User: The target is a helix-turn-helix type 11 domain-containing protein from an Oscillospiraceae bacterium, and the binder is a nanobody.

Target sequence: MNGKRIAPKTIVLYVLNVIKLYASAEYPVSQTAICNYLNEIGIPCDRKTVGRNVRYLQEFGYPIVHIPVKGYYLDGEALEKCKNKLVV

Starting design: QVQLQESGGGLVQPGGSLRLSCAASGLPSPLNIRSWYRQAPGKERELVATTIEVLGTSQYADSVKGRFTISRDNAKNTVSLQMNSLKPEDTAVYYCNLRLYLVKGAEDYWGQGTQVTVSS

Co-folded model of the target and the binder:
Amino acid sequence: MNGKRIAPKTIVLYVLNVIKLYASAEYPVSQTAICNYLNEIGIPCDRKTVGRNVRYLQEFGYPIVHIPVKGYYLDGEALEKCKNKLVV
Amino acid sequence: QVQLQESGGGLVQPGGSLRLSCAASGLPSPLNIRSWYRQAPGKERELVATTIEVLGTSQYADSVKGRFTISRDNAKNTVSLQMNSLKPEDTAVYYCNLRLYLVKGAEDYWGQGTQVTVSS
Repeated sequence: MNGKRIAPKTIVLYVLNVIKLYASAEYPVSQTAICNYLNEIGIPCDRKTVGRNVRYLQEFGYPIVHIPVKGYYLDGEALEKCKNKLVV
Repeated sequence: QVQLQESGGGLVQPGGSLRLSCAASGLPSPLNIRSWYRQAPGKERELVATTIEVLGTSQYADSVKGRFTISRDNAKNTVSLQMNSLKPEDTAVYYCNLRLYLVKGAEDYWGQGTQVTVSS
């Protein structure tokens, strides 16, 4: 497929992957850092889009924890408890 | 203070193998891209390999494709470069690079370099 344009609805999955792969309670990732990273790897989005997609993930049931000022991480123990909901 | 420590270099015969490692410490943020560069005498530093885990992809210089493999262990903050079928043309100082993503932008950090020499 010529011309690779990222469908806007797939951004939520890349946001999830950044948080899952890199963030922890000790080292959460900020909304702005996620935005800078995604743009550098060719996934264009702004800070509002990142924030909105984090909220979508939380509404869907991902246990993403917000540490004020520092950012987000995914609670692995909580994720094990709710993974049946997330399969759908 | 971000510190990068390369290891695993040395002298090897053509056709041999080496595995480079680069451990990172002192990171103020976890979000980063890891790469390997090399610089031969009298030449500019060139990108050898990059891994972008969020995309599930790795990129390689054409001269090393099929021979080198980059891998990353986030639990140990370590990136490695498996170098197989080494050639004299691969002789260079190899540097690990860490591109750190912060609120104010991106910053590059470099290791001190490790010498790889491929000679008969």

How does this design sit on the target?

Model: Every structure and outcome here is computed, and no binding has been measured. Numbering runs sequentially along each chain, without an antibody scheme.

In CDR1, binder Leu31 nestles among target Val18, Tyr22, Ala33 and Tyr37, flanked by the binder's Pro30 and Ile33. CDR2 lays Ile52, Val54 and Leu55 over a largely nonpolar patch that includes target Tyr14 and Ile41, while binder Glu53 and framework Arg72 hydrogen-bond to target Tyr22. From CDR3, Arg99 forms a salt bridge with target Glu40, and Tyr101 lies against target Asn36, Tyr37 and Glu40.

User: Call the best design so far the incumbent, and let each mutant start from it. Could L31D give the binder a tighter predicted hold?

Model: No, a far looser hold is predicted. Leucine touches target Val18, Tyr22, Ala33 and Tyr37, whereas the aspartate mutant cannot be placed reliably. Burying a charge among those side chains is probably costly. The starting design stays.

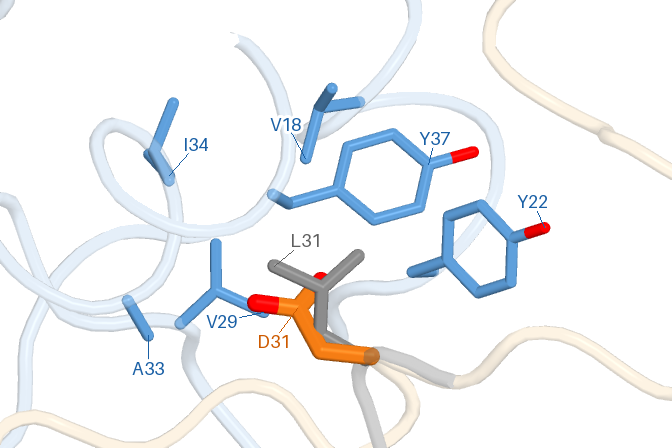
L31D overlaid on the earlier pose, with the old side chain gray, the new one orange and target residues, including Val18, Tyr22 and Tyr37, blue. Only one of the repeated predictions is pictured each time, with dashes for its possible hydrogen bonds; a bond that most other predictions lack is treated as absent in the text.

User: Is the binder expected to bind better with L31N and I33Q?

Model: No, it is expected to bind far worse, so both are dropped. The original side chains both rest on target Tyr37, and with amides in their place no dependable arrangement emerges. Lost nonpolar packing is a likely cause, though the blame cannot be divided.

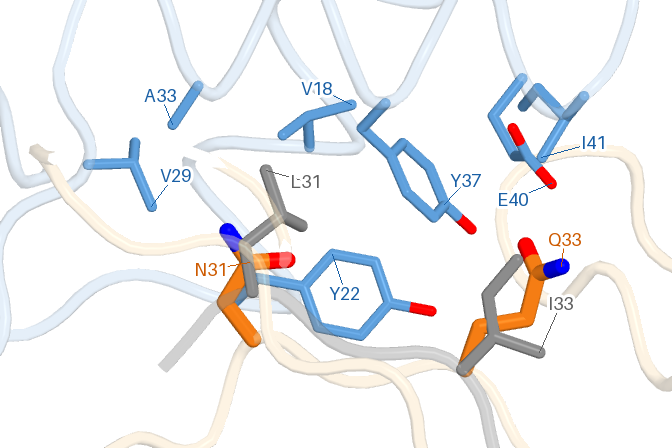
L31N and I33Q beside target Val18, Tyr22, Tyr37 and Ile41.

User: Suppose L31A were present. Would the modelled binder become a poorer one?

Model: Yes, a poorer one is predicted, and leucine stays. Alanine still touches target Tyr22 and Tyr37 but falls short of Val18 and Ala33. It seems to underfill the pocket, and a new backbone hydrogen bond from binder Asn32 to target Tyr22 does not compensate.

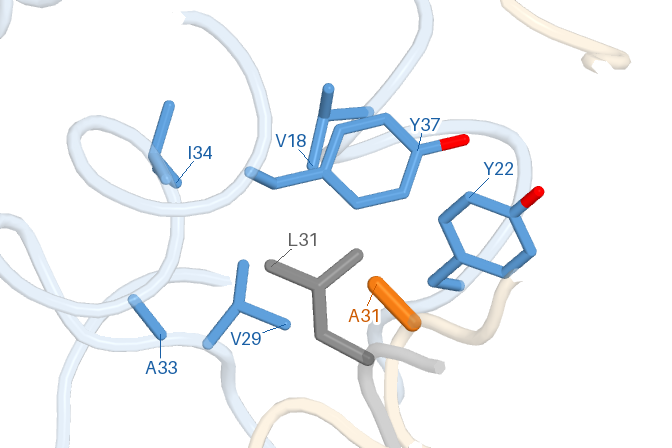
L31A among target Val18, Tyr22, Ala33 and Tyr37.

User: True or false: with I33L, predicted binding no longer measures up to the incumbent's.

Model: False; it is predicted to bind better now. Isoleucine touches only target Tyr37, while leucine also reaches target Ile41. Moving the branch farther from the backbone apparently suits this helix face. I33L is carried forward.

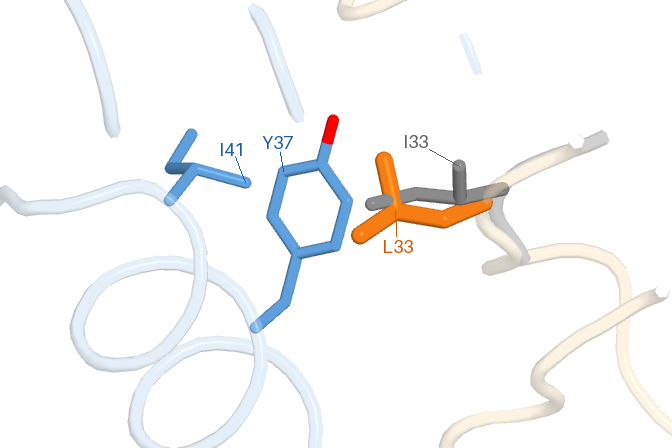
I33L with target Tyr37 and Ile41.

User: Could P30R with Y101F tighten the modelled hold?

Model: Yes, a tighter hold is predicted, and both edits join the incumbent. Proline touches target Tyr22, Tyr27 and Val29, but arginine keeps only Tyr27. Phenylalanine stays against target Asn36, Tyr37 and Glu40, giving up the Ala33 contact and Glu40 hydrogen bond that tyrosine makes in the I33L design. These losses don't explain the gain, and this mutant cannot single out either edit.

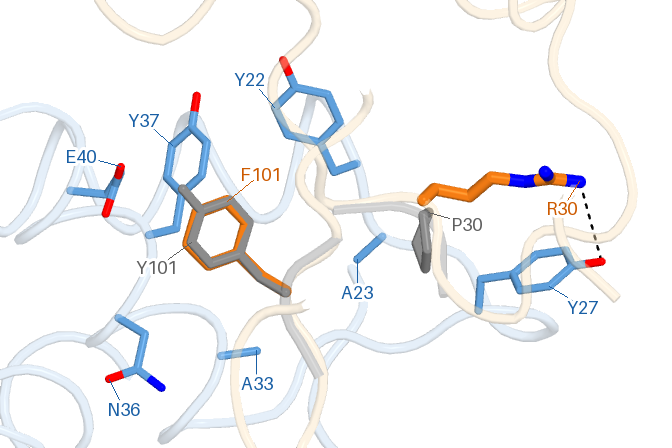
P30R and Y101F near target Tyr22, Tyr27, Asn36, Tyr37 and Glu40.

User: Does the binder bind better in the predictions with I52V and V103I?

Model: No, predicted binding is about the same, and neither edit is kept. Binder residue 52 meets target Ile41 either way, and residue 103 still only grazes target Ser30 and Thr32. These small changes in nonpolar bulk leave the contacts as they are.

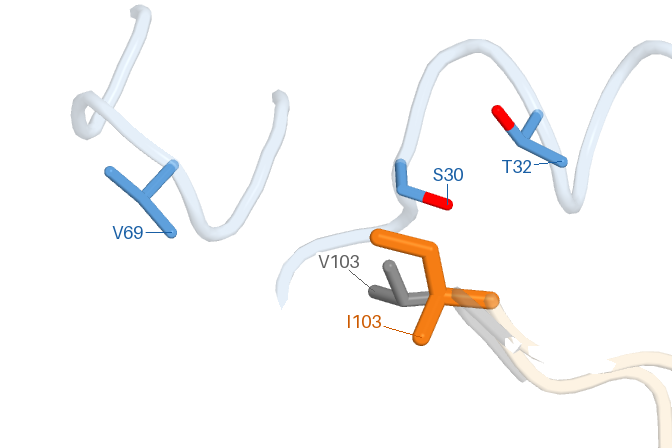
V103I beside target Ser30, Thr32 and Val69.

User: Suppose R30P brought the proline back. Would you expect a poorer binder?

Model: Yes, a poorer one is expected. Proline touches target Tyr22 as well as Tyr27, but binder Arg72 comes away from that Tyr22. This lone reversal shows that Arg30 is preferred alongside Phe101, so the binder keeps it. Arginine may interact more favorably with the ring of target Tyr27.

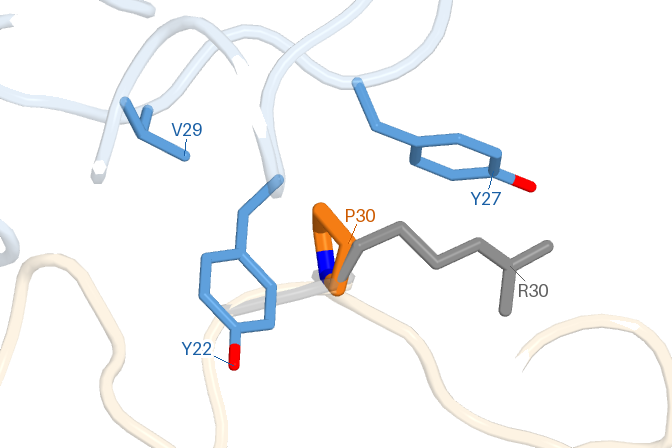
R30P with target Tyr22, Tyr27 and Val29.

User: True or false: with L27Y and V54F, the binder is predicted to bind less well than the incumbent.

Model: False; it is predicted to bind about as well. Binder Leu27 only brushes the target, and its replacement finds no lasting contact. Binder Phe54 keeps valine's partners and adds target Leu21 and Tyr22. Elsewhere, binder Val103 gains a backbone hydrogen bond to target Ser30, while binder Arg72 leaves target Tyr22. Gains and losses may cancel, and the incumbent stands.

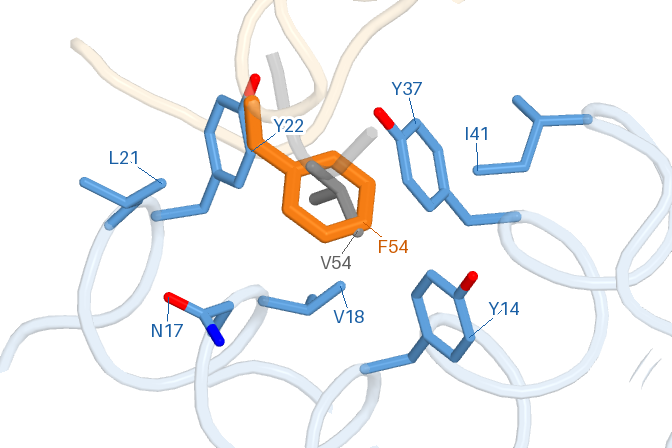
V54F among target Tyr14, Val18, Leu21, Tyr22, Tyr37 and Ile41.

User: Could P28N and L33Y give a tighter computed hold?

Model: No, the computed hold is looser, so both are discarded. Binder Asn28 settles against target Tyr27, which proline merely skims, and binder Tyr33 meets target Tyr37 and Ile41 as leucine does. Target Tyr22 gains binder Val54 as a partner but loses binder Arg72. The contacts offer no clear cause.

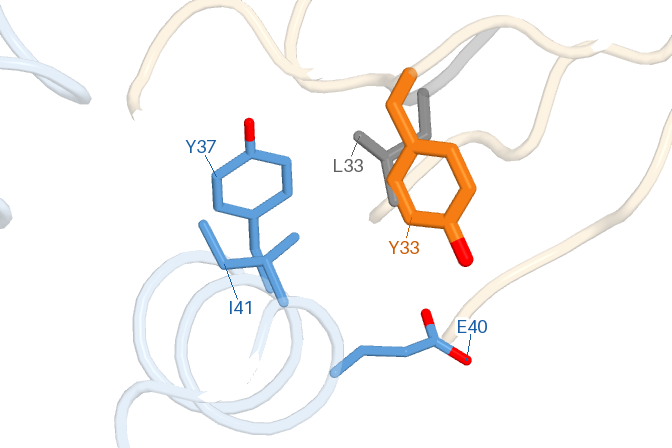
L33Y beside target Tyr37, Glu40 and Ile41.

User: Is binding predicted to be better with R30V and I52W?

Model: No, far worse binding is predicted, and the incumbent remains. Binder Val30 loses arginine's contact with target Tyr27, while binder Trp52 spreads from target Ile41 onto Tyr37. Despite some new contacts nearby, binder Glu53 loses its hydrogen bond to target Tyr22, and binder Val54 leaves target Tyr14 and Ile41. The bulky ring may displace CDR2, though losing arginine could also contribute.

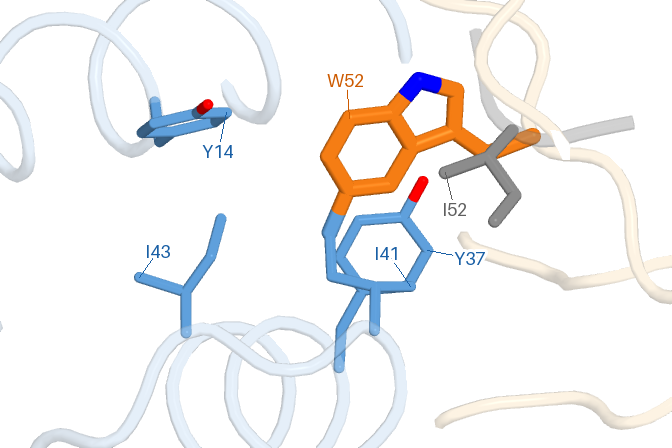
I52W with target Tyr14, Tyr37, Ile41 and Ile43.

User: Suppose V103R and G105V were present. Would the prediction be a poorer binder?

Model: No, a better one is predicted, and this mutant becomes the incumbent. Where binder Val103 hardly reaches the target, arginine lies against target Ser30 and Val69 and makes a backbone hydrogen bond to that serine. Binder Val105 has no stable contact, whereas glycine grazes target Asn36. The contacts point toward arginine's longer reach, but the edits are not tested apart.

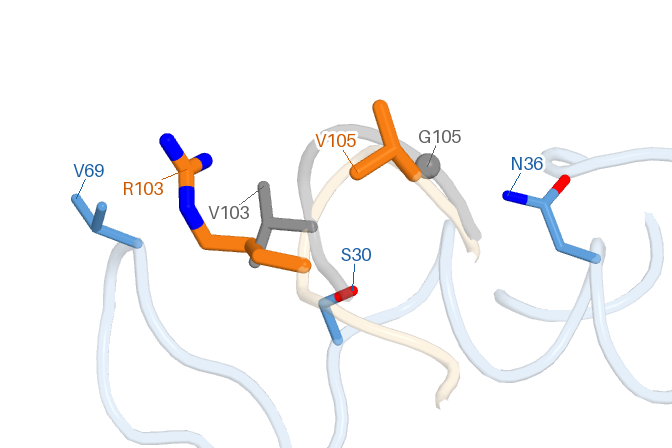
V103R and G105V near target Ser30, Asn36 and Val69.

User: True or false: with L31Y and V54G, modelled binding falls short of the incumbent's.

Model: True, it is modelled to bind far less well, and neither edit survives. Binder Leu31 and Val54 both press on target Val18 and Tyr37, but the mutant has no trustworthy placement. Tyrosine may crowd the pocket, while glycine removes packing and may loosen its loop.

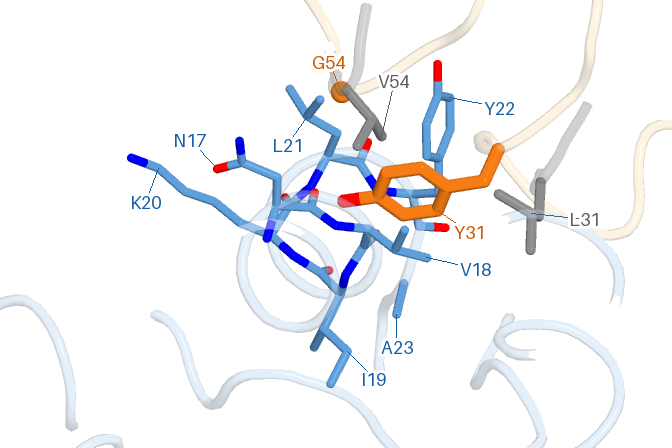
L31Y and V54G overlaid on the earlier pose, near target Asn17, Val18, Leu21 and Tyr22.

User: Could R99G and K104R tighten the predicted hold?

Model: No, the predicted hold is far looser, so both are dropped. Binder Arg99 pairs with target Glu40, whereas binder Lys104 only skims target Thr32 and Asn36. How the mutant sits is uncertain. Losing the salt bridge is the likelier cause, although that edit is not isolated.

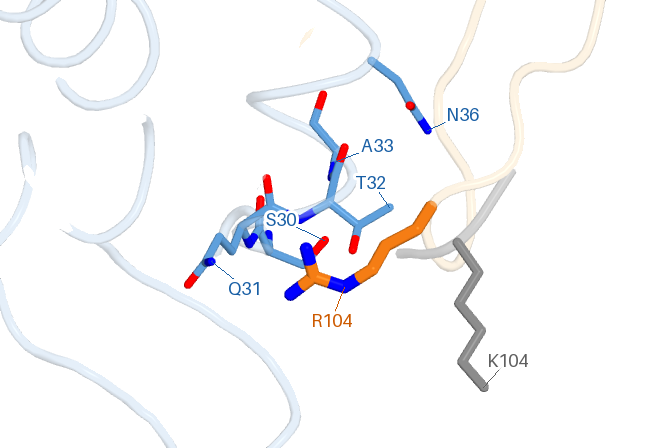
K104R overlaid on the earlier pose, beside target Ser30, Thr32 and Asn36.

User: Does the modelled binder bind better with I52L and L55D?

Model: No, modelled binding is about the same, and the incumbent is unchanged. Binder residue 52 still meets target Ile41. Binder Asp55 gives up leucine's contact there, but stays on target Tyr14, hydrogen-bonds to it and forms a salt bridge with target Lys4. Binder Val54 and Arg72 lose some packing. A charge seems tolerable here because polar partners are within reach.

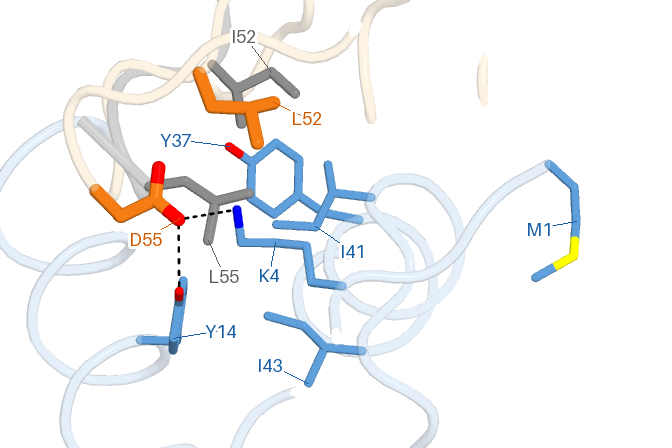
I52L and L55D with target Lys4, Tyr14, Tyr37 and Ile41.

User: Suppose A106T were present. Would the binder be predicted to become poorer?

Model: No, it is predicted to be about as good as before, and the edit is not kept. Alanine makes no persistent contact, and threonine just brushes target Asn36. Binder Arg103 picks up target Lys70 as binder Arg72 leaves target Tyr22. The edited position looks peripheral.

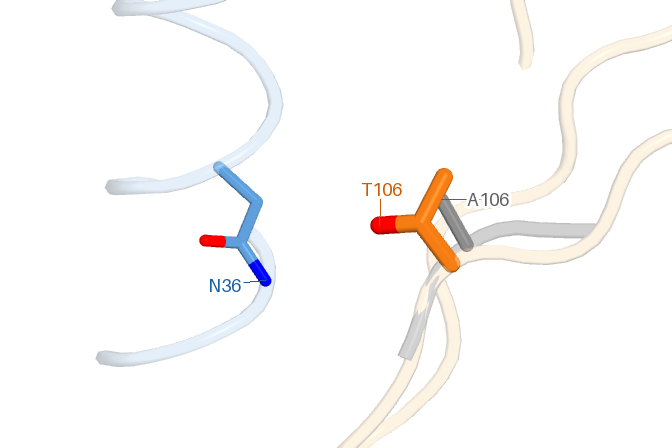
A106T beside target Asn36.

User: True or false: with R30H and L31T, the binder is no longer expected to bind as well as the incumbent.

Model: True, far weaker binding is expected, and both edits are set aside. Histidine preserves the contact with target Tyr27, but threonine loses target Val18 and Ala33, as alanine does. Binder Arg72 also leaves target Tyr22. A short, partly polar side chain probably fills the pocket poorly, though histidine may share the blame.

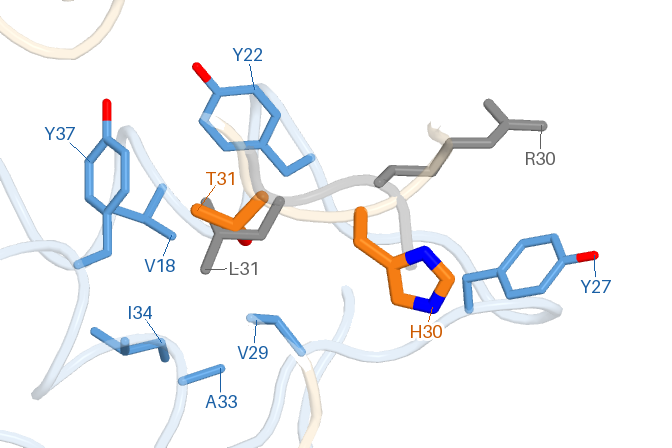
R30H and L31T among target Val18, Tyr22, Tyr27, Ala33 and Tyr37.

User: Could R30G with L31G give a tighter hold in the predictions?

Model: No, a far looser one is predicted, so the incumbent stays. The edits strip away arginine's side chain from target Tyr27 and leucine's from its pocket, and no convincing bound arrangement remains. Adjacent glycines may also make CDR1 too flexible.

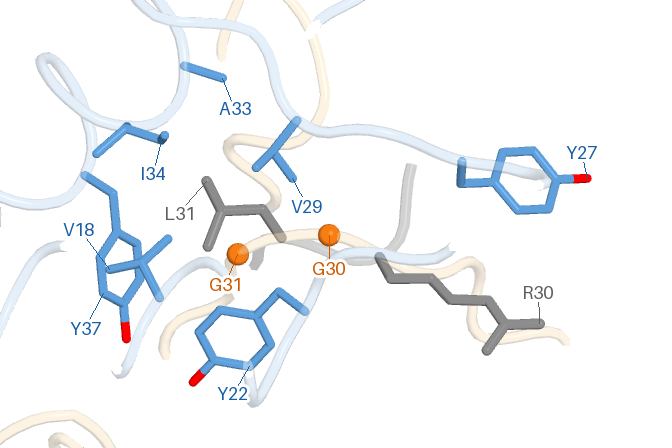
R30G and L31G near target Val18, Tyr22, Tyr27 and Tyr37.

User: Is the binder predicted to bind better with L31F?

Model: No, it is predicted to bind far worse, and leucine is retained. Phenylalanine keeps all of leucine's partners and adds target Val29, and binder Glu53 gains packing against target Tyr22. However, binder Arg30 leaves target Tyr27, binder Arg72 leaves target Tyr22, and binder Val54 loses the backbone hydrogen bond to target Asn17 that it has in the incumbent. The ring seems too large to fit without disturbing its neighbors.

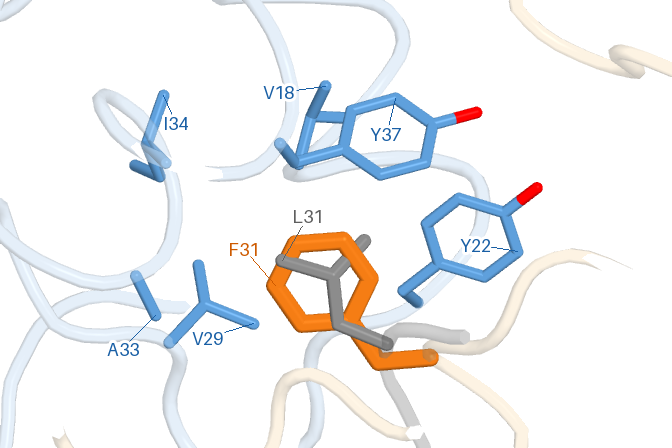
L31F among target Val18, Tyr22, Val29, Ala33 and Tyr37.

User: Which design comes out best overall?

Model: The incumbent carrying P30R, I33L, Y101F, V103R and G105V. It is predicted to bind far better than the start, and its interface is modelled with confidence.

Final design: QVQLQESGGGLVQPGGSLRLSCAASGLPSRLNLRSWYRQAPGKERELVATTIEVLGTSQYADSVKGRFTISRDNAKNTVSLQMNSLKPEDTAVYYCNLRLFLRKVAEDYWGQGTQVTVSS

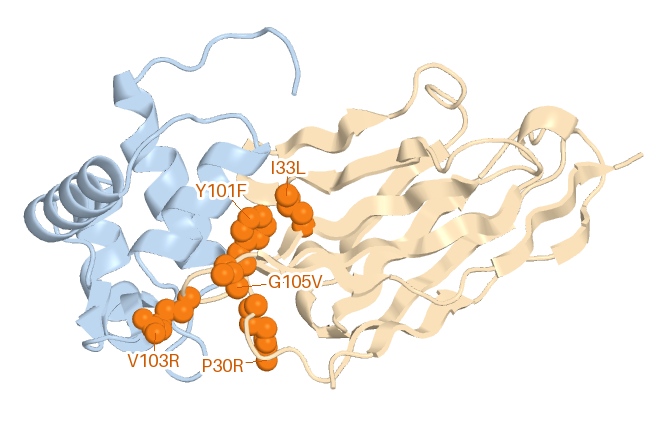
The whole final complex, with the target pale blue, the binder pale orange and the side chains that differ from the start as orange spheres.

User: What does this target want from a binder?

Model: The predictions favor a closely fitted nonpolar center. The clearest preference is leucine at binder position 31, between target Val18, Tyr22, Ala33 and Tyr37. Leucine is also favored at binder position 33, spanning target Tyr37 and Ile41. Binder position 52 accepts isoleucine, valine or leucine, and position 54 appears to accept valine or phenylalanine.

Around that center, they favor binder Arg30 against target Tyr27. With less certainty, since the evidence comes from paired edits, they favor binder Arg99 pairing with target Glu40, binder Phe101 on the same target helix, and binder Arg103 reaching target Ser30 and Val69. The best design also keeps the hydrogen bond from binder Glu53 to target Tyr22.

The predictions argue against shrinking or enlarging binder Leu31 or making it polar. Paired edits also suggest caution with large rings at binder positions 33 and 52 and glycine at 54 or 99. Charge appears acceptable where it finds a partner, as binder Asp55 does in target Lys4, but is best kept out of the central pocket.